# Designing a minibinder against Alg14

The target is the oligosaccharide biosynthesis protein Alg14 from Alphaproteobacteria.

Target sequence: MSRPRLLAVASGGGHWTQLLRMRRAFEDFDVSYVSTFEGHVDNLGGAKLYIVPDASRFDVKPFGTIFWRALKVMVKERPKVIVTTGSAPMLAFMLLGRMMGIHTLWIDSIANTQKMSSSGRIARKFVNQCVSQWPEVAEKEGVAYWGQVL

Starting binder sequence: PSEEERRRHYLYTLMIASVRRFLYIAAGLPRLGYGHVLAARRATRDEELRRDLAAIMRELEAAQ

A model of the two together, with the target as the first chain:
């Protein structure tokens, strides 16, 4: 019996750190990763890592490439579930996952102490589960609060 | 450990438990119980953490 496949995706920096801090939740899954920084491969203990270009709400030109790469990864990996800690490039994975009937989880970054990130507000409209790491933000913005990864 | 370290540990434990529960449901694996969340609630005297745990429990129950 193979373990179900999980795709864990995040931009670099703090988004990636938060994703890795969640790895204890991934223990029963066959995990593949997506990031915007190739150097992260050294922290994965042999798990697969795919790279997509970085993007932001203020620079959307890379999203065509990101969507294409996301499609190729998801067809190849065929995950049961996708988890992200953000940010903007990972919207492509969440949207395609939703369109492909894959379960999608968006955990907004802990850095968003006052309101949801712009990307998180977009994702909230269509992902299966959207989460803030701040209870006041979660209540105000109508998303879940599941604690924090500090 | 300091009170701040305890709070961070409990919040981390809740996040891991909540994410794991979501992943199990998504993958059709056997449903996880709430035992570790309940244990964290019983072990803490931090009122803010207790409030957070109660909110998470309501959400987990509503998701059933």
């Amino acid at each position: 019996m193979s373990r179900p496949r999980l795709l864990a995706v995040a931009s670099g920096g703090g988004h990636w750190t938060q994703l890795l801090r969640m790895r204890r939740a991934f223990e029963d899954f066959d995990v593949s990763y997506v990031s915007t920084f190739e150097g992260h491969v050294d922290n994965l203990g042999g798990a697969k890592l795919y790279i997509v270009p970085d993007a932001s709400r203020f620079d959307v030109k890379p999203f065509g490439t990101i969507f294409w790469r996301a499609l190729k990864v998801m067809v190849k990996e065929r995950p049961k579930v996708i988890v992200t800690t953000g940010s903007a490039p990972m919207l492509a994975f969440m949207l395609l996952g939703r369109m492909m009937g894959i379960h999608t989880l968006w955990i907004d970054s802990i850095a968003n102490t006052q309101k949801m990130s712009s990307s998180g507000r977009i994702a909230r409209k269509f992902v299966n589960q959207c989460v803030s790491q701040w209870p006041e933000v979660a209540e105000k913005e109508g998303v879940a609060y599941w604690g924090q990864v500090l | 450990p300091s009170e701040e370290e305890r709070r961070r540990h409990y919040l981390y434990t809740l996040m891991i438990a909540s994410v794991r529960r979501f992943l199990y449901i998504a993958a059709g694996l056997p449903r996880l119980g709430y035992g570790h969340v309940l244990a964290a609630r019983r072990a803490t005297r931090d009122e803010e953490l207790r409030r957070d745990l109660a909110a998470i429990m309501r959400e987990l129950e509503a998701a059933q």

All structures and binding outcomes below are computational predictions, and none has been measured.

## Variant 1

Binder Leu11 changes to His, Tyr12 to Met and Glu59 to Trp. In predicted binding, this variant underperforms the starting design, which remains the current lead.

His11 gains a hydrogen bond to target Tyr145 but loses leucine's packing against Gly147. Met12 and Trp59 give up hydrogen bonds to the target's Arg21 backbone and Trp146, respectively. Any of these losses could contribute.

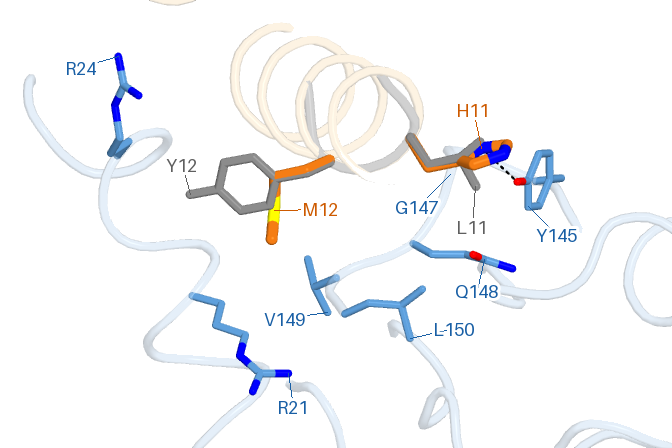
Leu11 to His and Tyr12 to Met, with old side chains gray, new ones orange and target residues, including Arg21, Tyr145 and Gln148, blue. The close-ups each come from a single predicted structure, whose polar contacts are dashed; a bond that most other predictions lack is treated as absent in the text.

## Variant 2

Binder Arg8 changes to Trp and Tyr24 to Lys. The predicted interaction with the target suffers.

Trp8 touches target Leu150, as arginine does. Lys24 forms a salt bridge with target Asp28 but loses the ring's packing against Asp28 and Phe29, suggesting that a charge pair does not replace that surface.

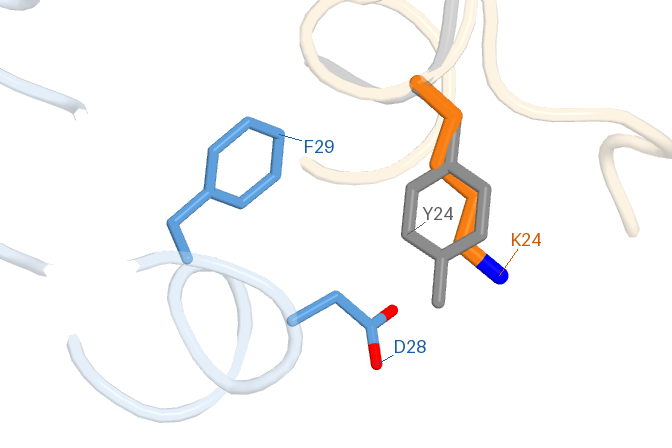
Tyr24 to Lys beside target Asp28 and Phe29.

## Variant 3

Binder Ser18 changes to Trp and Leu23 to Tyr. As far as binding goes, the pair is predicted to be highly detrimental.

Leu23 fits among the target's nonpolar Leu6, Phe26, Phe29 and Val81, whereas Tyr23 reaches only Pro4 and Phe29. Trp18 spreads beyond target Trp146 to the His103 strand, and the binder shifts, perhaps to accommodate the added bulk.

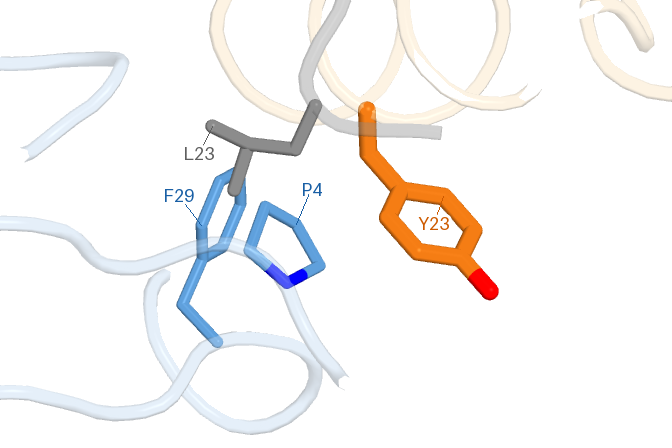
Leu23 to Tyr near target Pro4 and Phe29, with the old binder superimposed on the new pose.

## Variant 4

Binder Tyr12 changes to Leu and Glu59 to Lys. Modelled binding parallels that of the current lead, which is kept.

Leu12 retains contact with target Gln148 and Val149 but loses the hydrogen bond to Arg21, and Lys59 has no lasting partner. Neither original side chain's hydrogen bond appears essential.

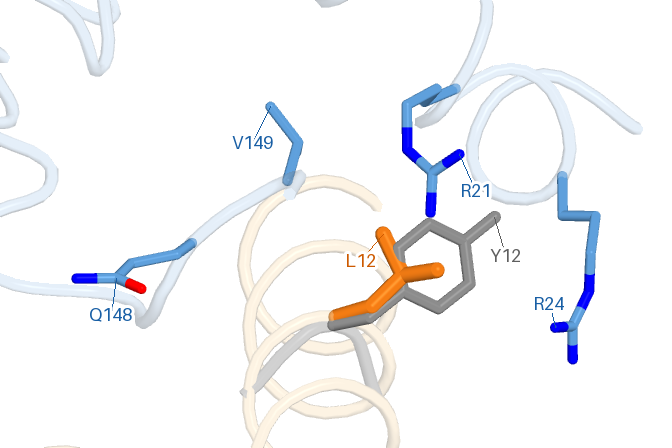
Tyr12 to Leu among target Arg21, Arg24, Gln148 and Val149.

## Variant 5

Binder Leu14 changes to Trp and Glu59 to Arg. The computed interaction is essentially unaffected, so neither substitution is adopted.

Leu14 only grazes target Trp146, while the larger Trp14 lies across Tyr145, Trp146 and Gly147. Arg59 loses glutamate's contacts with target Ala144 and Trp146. The effects may cancel, or both may be small.

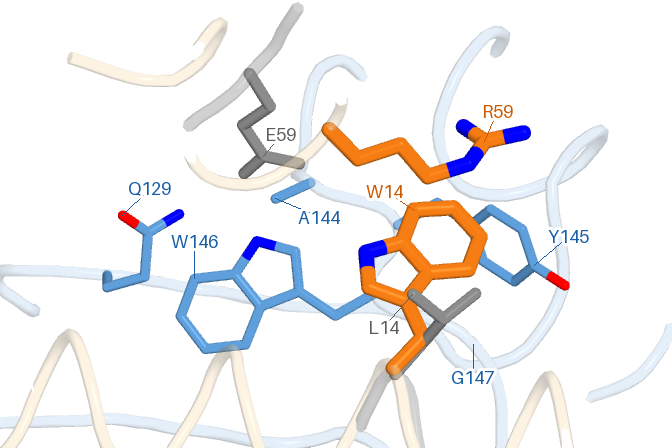
Leu14 to Trp and Glu59 to Arg near target Ala144, Tyr145, Trp146 and Gly147.

## Variant 6

Binder Leu11 changes to Pro, Ser18 to Thr and Asp52 to Glu. For predicted binding, the combination is highly beneficial, and it becomes the current lead.

In the first helix, Pro11 preserves the contacts with target Gly147 and Gln148, and Thr18 the contact with Trp146. Glu52, in the third helix, leaves target Tyr145. Elsewhere, binder Val19, Phe22 and Leu23 gain packing against target Met22, His103 and Ala25, respectively, while other contacts disappear. The first helix may sit more snugly, but no single substitution can take the credit.

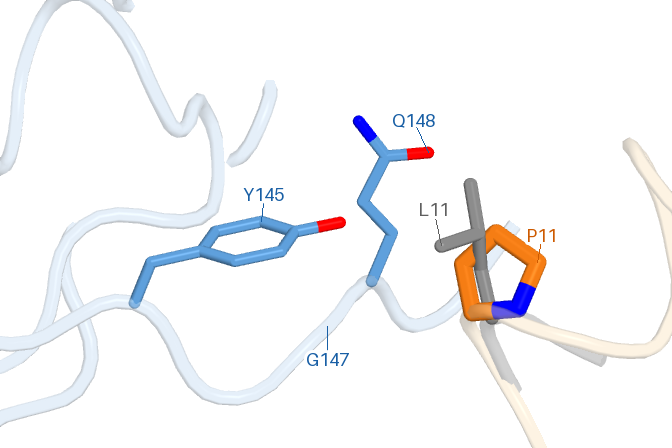
Leu11 to Pro beside target Tyr145, Gly147 and Gln148.

## Variant 7

Binder Leu14 changes to Tyr and Leu32 to Lys. The variant's expected binding matches that of the current lead, which stays.

Tyr14 extends leucine's packing to target Tyr145, and Lys32, in the second helix, still rests against target Asp28. Binder Val19 loses target Trp146. The added aromatic surface brings no evident net gain.

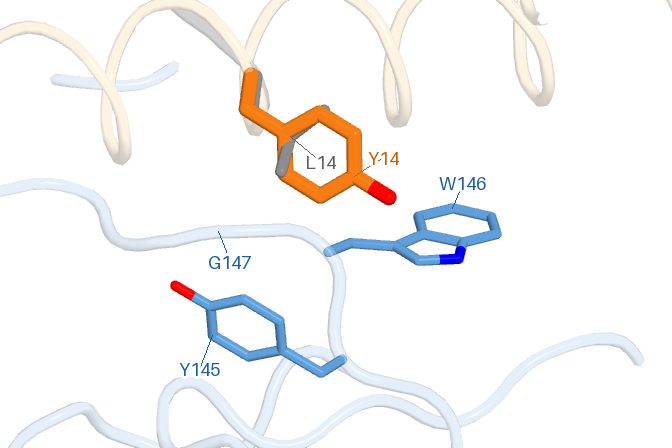
Leu14 to Tyr against target Tyr145, Trp146 and Gly147.

## Variant 8

Binder Thr18 changes to Val and Arg21 to Tyr. The modelled interaction suffers greatly.

Val18 lacks threonine's hydroxyl but still meets target Trp146, and Tyr21 loses only a glancing contact with that residue. These local changes explain little. The cost may be indirect, since binder Phe22 loses its packing against target His103, Thr104 and Asn128.

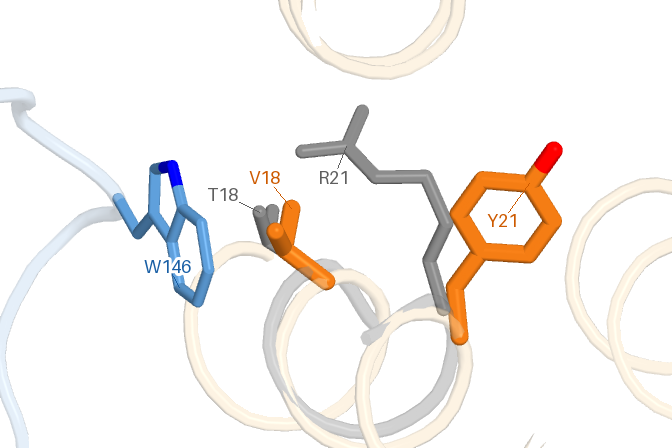
Binder Thr18 to Val and Arg21 to Tyr near target Trp146.

## Variant 9

Binder Arg20 changes to Asn, Tyr24 to Arg and Ala27 to Tyr. Together they are predicted to be severely detrimental to binding.

The variant cannot be placed reliably on the target, so its contacts are unknown. It removes the side chains that form a salt bridge with target Glu27 and a hydrogen bond with Asp28. Tyrosine may also be too large for alanine's place against target Pro4 and Phe29.

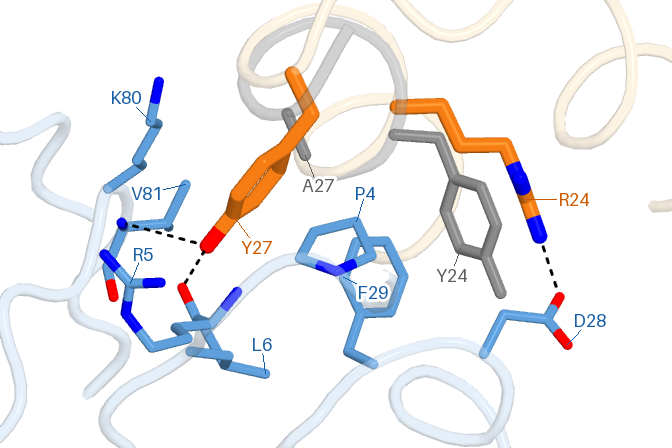
Ala27 to Tyr and Tyr24 to Arg near target Pro4, Asp28 and Phe29.

## Variant 10

Binder Tyr24 changes to Phe and Ala27 to Leu. In computed binding, the variant falls far below the current lead.

Phe24 keeps the ring packing but has no hydroxyl to bond with target Asp28. Leu27 reaches further, to target Lys80 and Val81, while binder Phe22 loses target His103 and Asn128. The missing hydrogen bond, crowding at position 27, or both may be responsible.

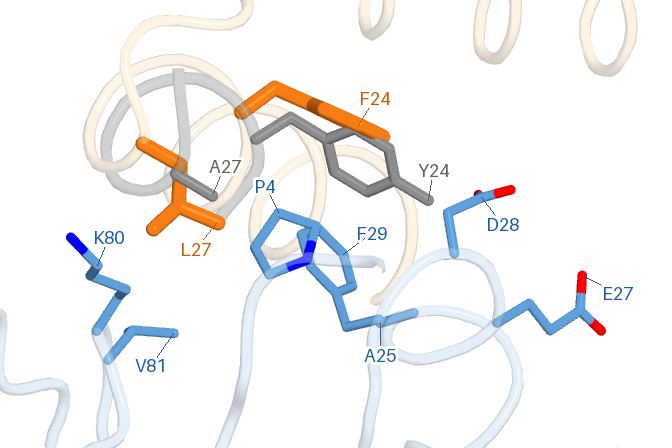
Ala27 to Leu and Tyr24 to Phe among target Pro4, Asp28, Phe29, Lys80 and Val81.

## Variant 11

Binder Tyr12 and Leu23 both change to Trp. The predicted interaction suffers severely.

No dependable binding arrangement emerges. In the current lead, Tyr12 lies against target Arg24 and Val149, and Leu23 occupies the pocket lined by target Leu6, Phe26 and Val81. Tryptophan plausibly overfills that pocket, although position 12 may contribute too.

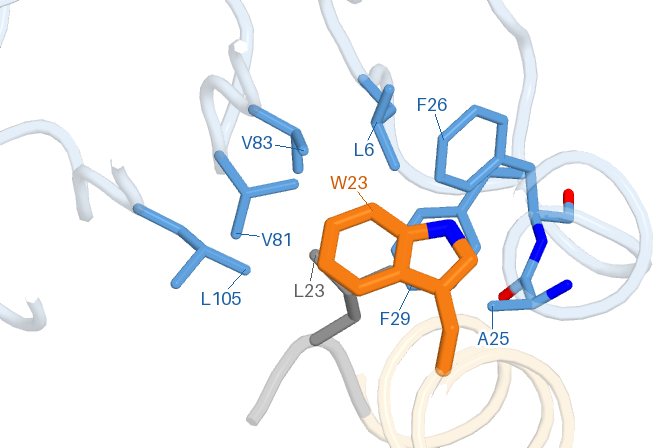
Leu23 to Trp, superimposed on the earlier design's pose, among target Leu6, Phe26, Phe29 and Val81.

## Variant 12

Binder Tyr12 changes to Lys, Val19 to Met and Tyr24 to Ile. As far as modelled binding goes, the set is strongly detrimental.

Lys12 keeps only the backbone hydrogen bond to target Gln148. Met19 trades target Leu105 for Ile107, and Ile24 loses both target Phe29 and the hydrogen bond to Asp28. Binder Phe22 also loses target His103 and Thr104, so the damage may be spread along the helix.

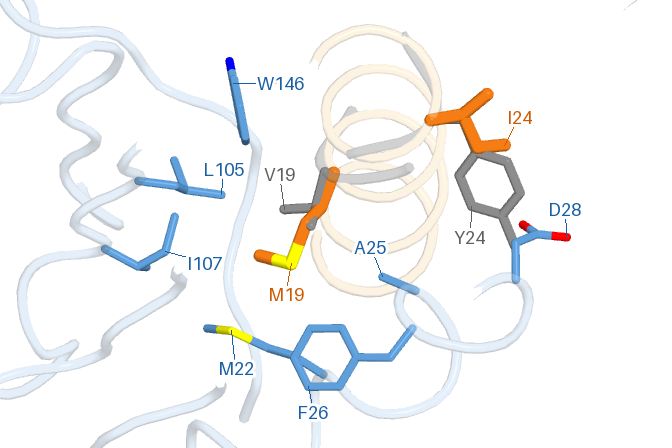
Val19 to Met and Tyr24 to Ile near target Met22, Asp28, Leu105 and Ile107.

## Variant 13

Binder Pro11 changes back to Leu, and Arg20 to Ile. In predicted binding, the variant outperforms the current lead and replaces it.

Leu11 has the same target partners as proline. Ile20 keeps the packing against target Ala25 but gives up the Glu27 salt bridge and the hydrogen bond to the Arg24 backbone. Binder Arg8 and Met15 regain target Leu150 and Ile107, respectively. Leucine may steady the helix, and isoleucine may suit its nonpolar neighbor, but their contributions cannot be separated.

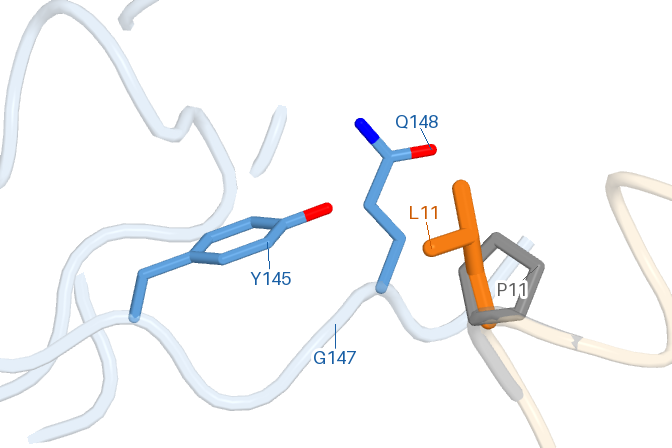
Pro11 to Leu beside target Tyr145, Gly147 and Gln148.

## Variant 14

Binder Met15 changes to Val, Phe22 to Leu and Leu29 to Phe. The computed interaction suffers heavily.

The shorter Val15 no longer reaches target Met22, Ile107 or Gln133, and Leu22 loses target Thr104, Asn128 and Gln129. In the binder's loop, position 29 still touches target Pro4. Shrinking these central side chains probably leaves the interface underfilled.

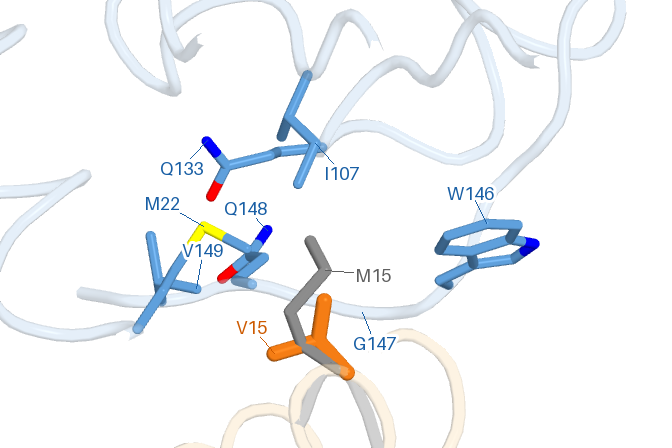
Met15 to Val among target Met22, Ile107, Gln133 and Trp146.

## Variant 15

Binder Met15 changes to Leu, Thr18 to Ser and His36 to Arg. For expected binding, the combination is neutral, and the current lead is retained.

Leu15 loses target Met22, Ile107, Gln133 and Gly147, while Ser18 keeps target Trp146. Arg36, in the second helix, turns histidine's contacts with target Glu27 and Asp28 into salt bridges. Either these compensate, or methionine's reach is dispensable, which would point toward Phe22 to Leu as a cause in variant 14.

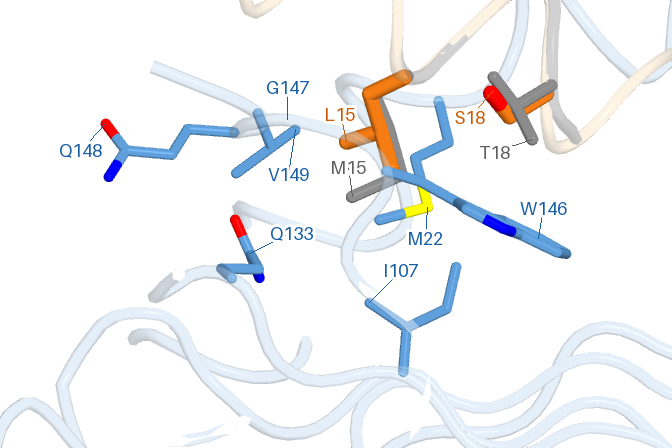
Met15 to Leu and Thr18 to Ser near target Met22, Ile107 and Trp146.

## Variant 16

Binder Leu11 changes to Lys, Arg21 to Glu and His36 to Gln. In modelled binding, the variant greatly underperforms the current lead.

Lys11 loses target Gly147, Glu21 finds no stable partner, and Gln36 gives up histidine's contacts with target Glu27 and Asp28. Binder Phe22 again loses target His103 and Thr104, so both direct and indirect losses may count.

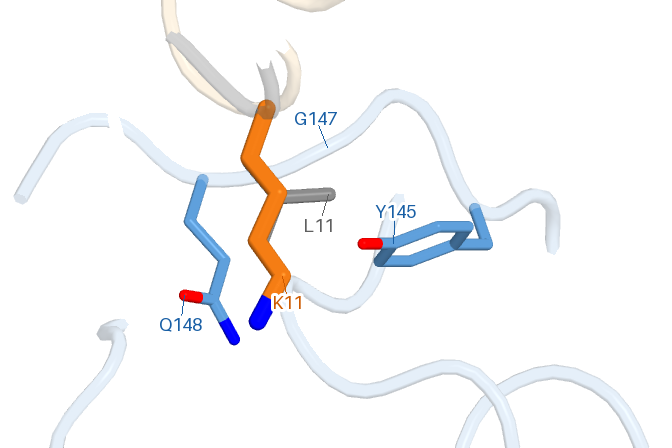
Leu11 to Lys beside target Tyr145, Gly147 and Gln148.

## Variant 17

Binder Arg8 and Leu23 both change to Val. The predicted interaction is largely unaffected, and neither substitution is kept.

Val8 only brushes target Leu150, where arginine packs against it. Val23 loses target Ala25 and Phe26 but holds Leu6, Phe29 and Val81, while binder Phe22 and Ala26 gain contact with target Val81. The pocket appears to tolerate a smaller aliphatic group.

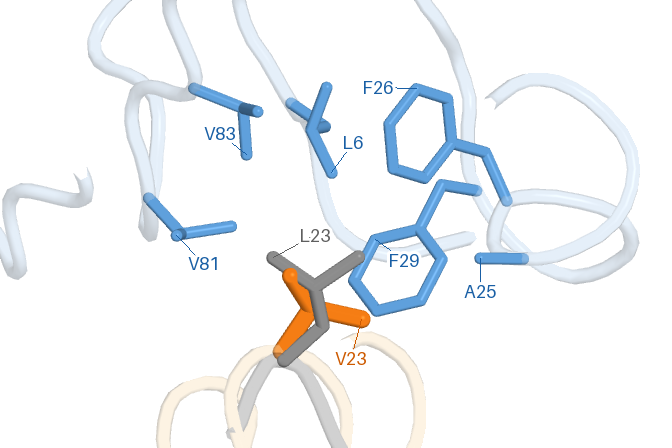
Leu23 to Val among target Leu6, Phe26, Phe29 and Val81.

## Variant 18

Binder Thr18 changes to Met and Leu23 to Arg. As far as binding goes, the pair is computed to be highly detrimental.

The variant's placement is too uncertain to assign contacts. Arginine would bring a long, charged side chain into leucine's nonpolar pocket, a likely penalty, and Met18 might fit poorly where threonine meets target Trp146.

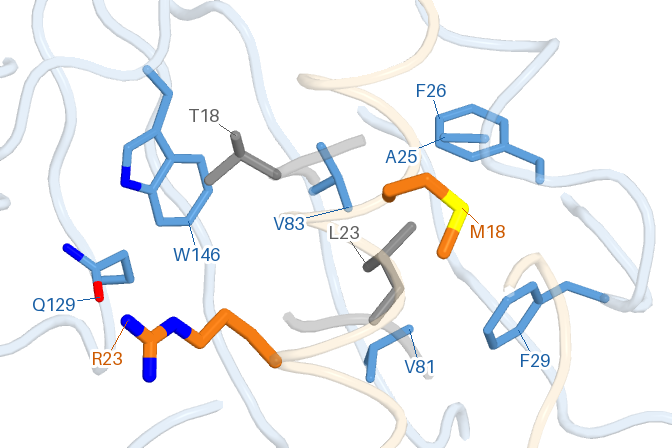
Leu23 to Arg and Thr18 to Met, superimposed on the earlier design's pose, near target Phe26, Phe29, Val81 and Trp146.

## The resulting design

The best design is variant 13, whose predicted binding is far better than that of the start. It carries Ser18 to Thr, Arg20 to Ile and Asp52 to Glu.

Final binder sequence: PSEEERRRHYLYTLMIATVIRFLYIAAGLPRLGYGHVLAARRATRDEELRRELAAIMRELEAAQ

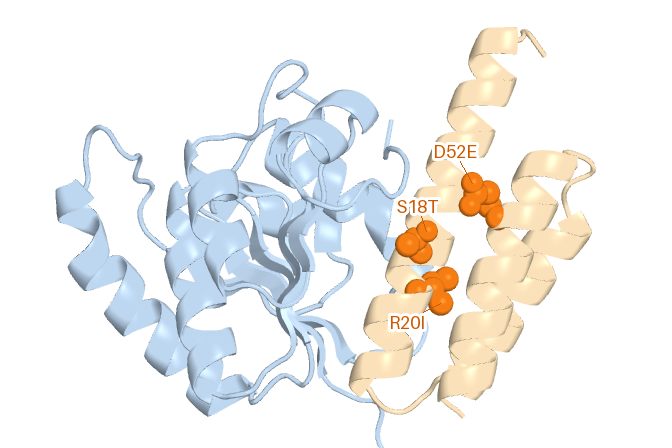
The final complex, with the target pale blue, the binder pale orange and side chains that differ from the start as orange spheres.

## What the predictions favor

Every variant combines substitutions, so preferences at single positions are inferences. The binder's first helix carries most of the interface, and the predictions favor a largely nonpolar face. Leu11 and Met15 lie along the target's Gly147 and Gln148, while Ile16, Val19 and Ile20 gather around target Ala25. Binder Phe22 seems especially important, because several of the largest predicted declines coincide with its losing contact around target His103, Thr104 and Asn128.

The predictions also favor Leu or Val at binder position 23, Tyr at 24 to both pack and hydrogen bond, Ala at 27, and Thr or Ser at 18. His or Arg at 36 suits the target's acidic Glu27 and Asp28. Binder positions 14 and 59 appear permissive.

The changes to avoid, by these predictions, are aromatic or charged side chains at 23, added bulk at 18 or 27, His or Lys at 11, and the replacement of Phe22 or Tyr24.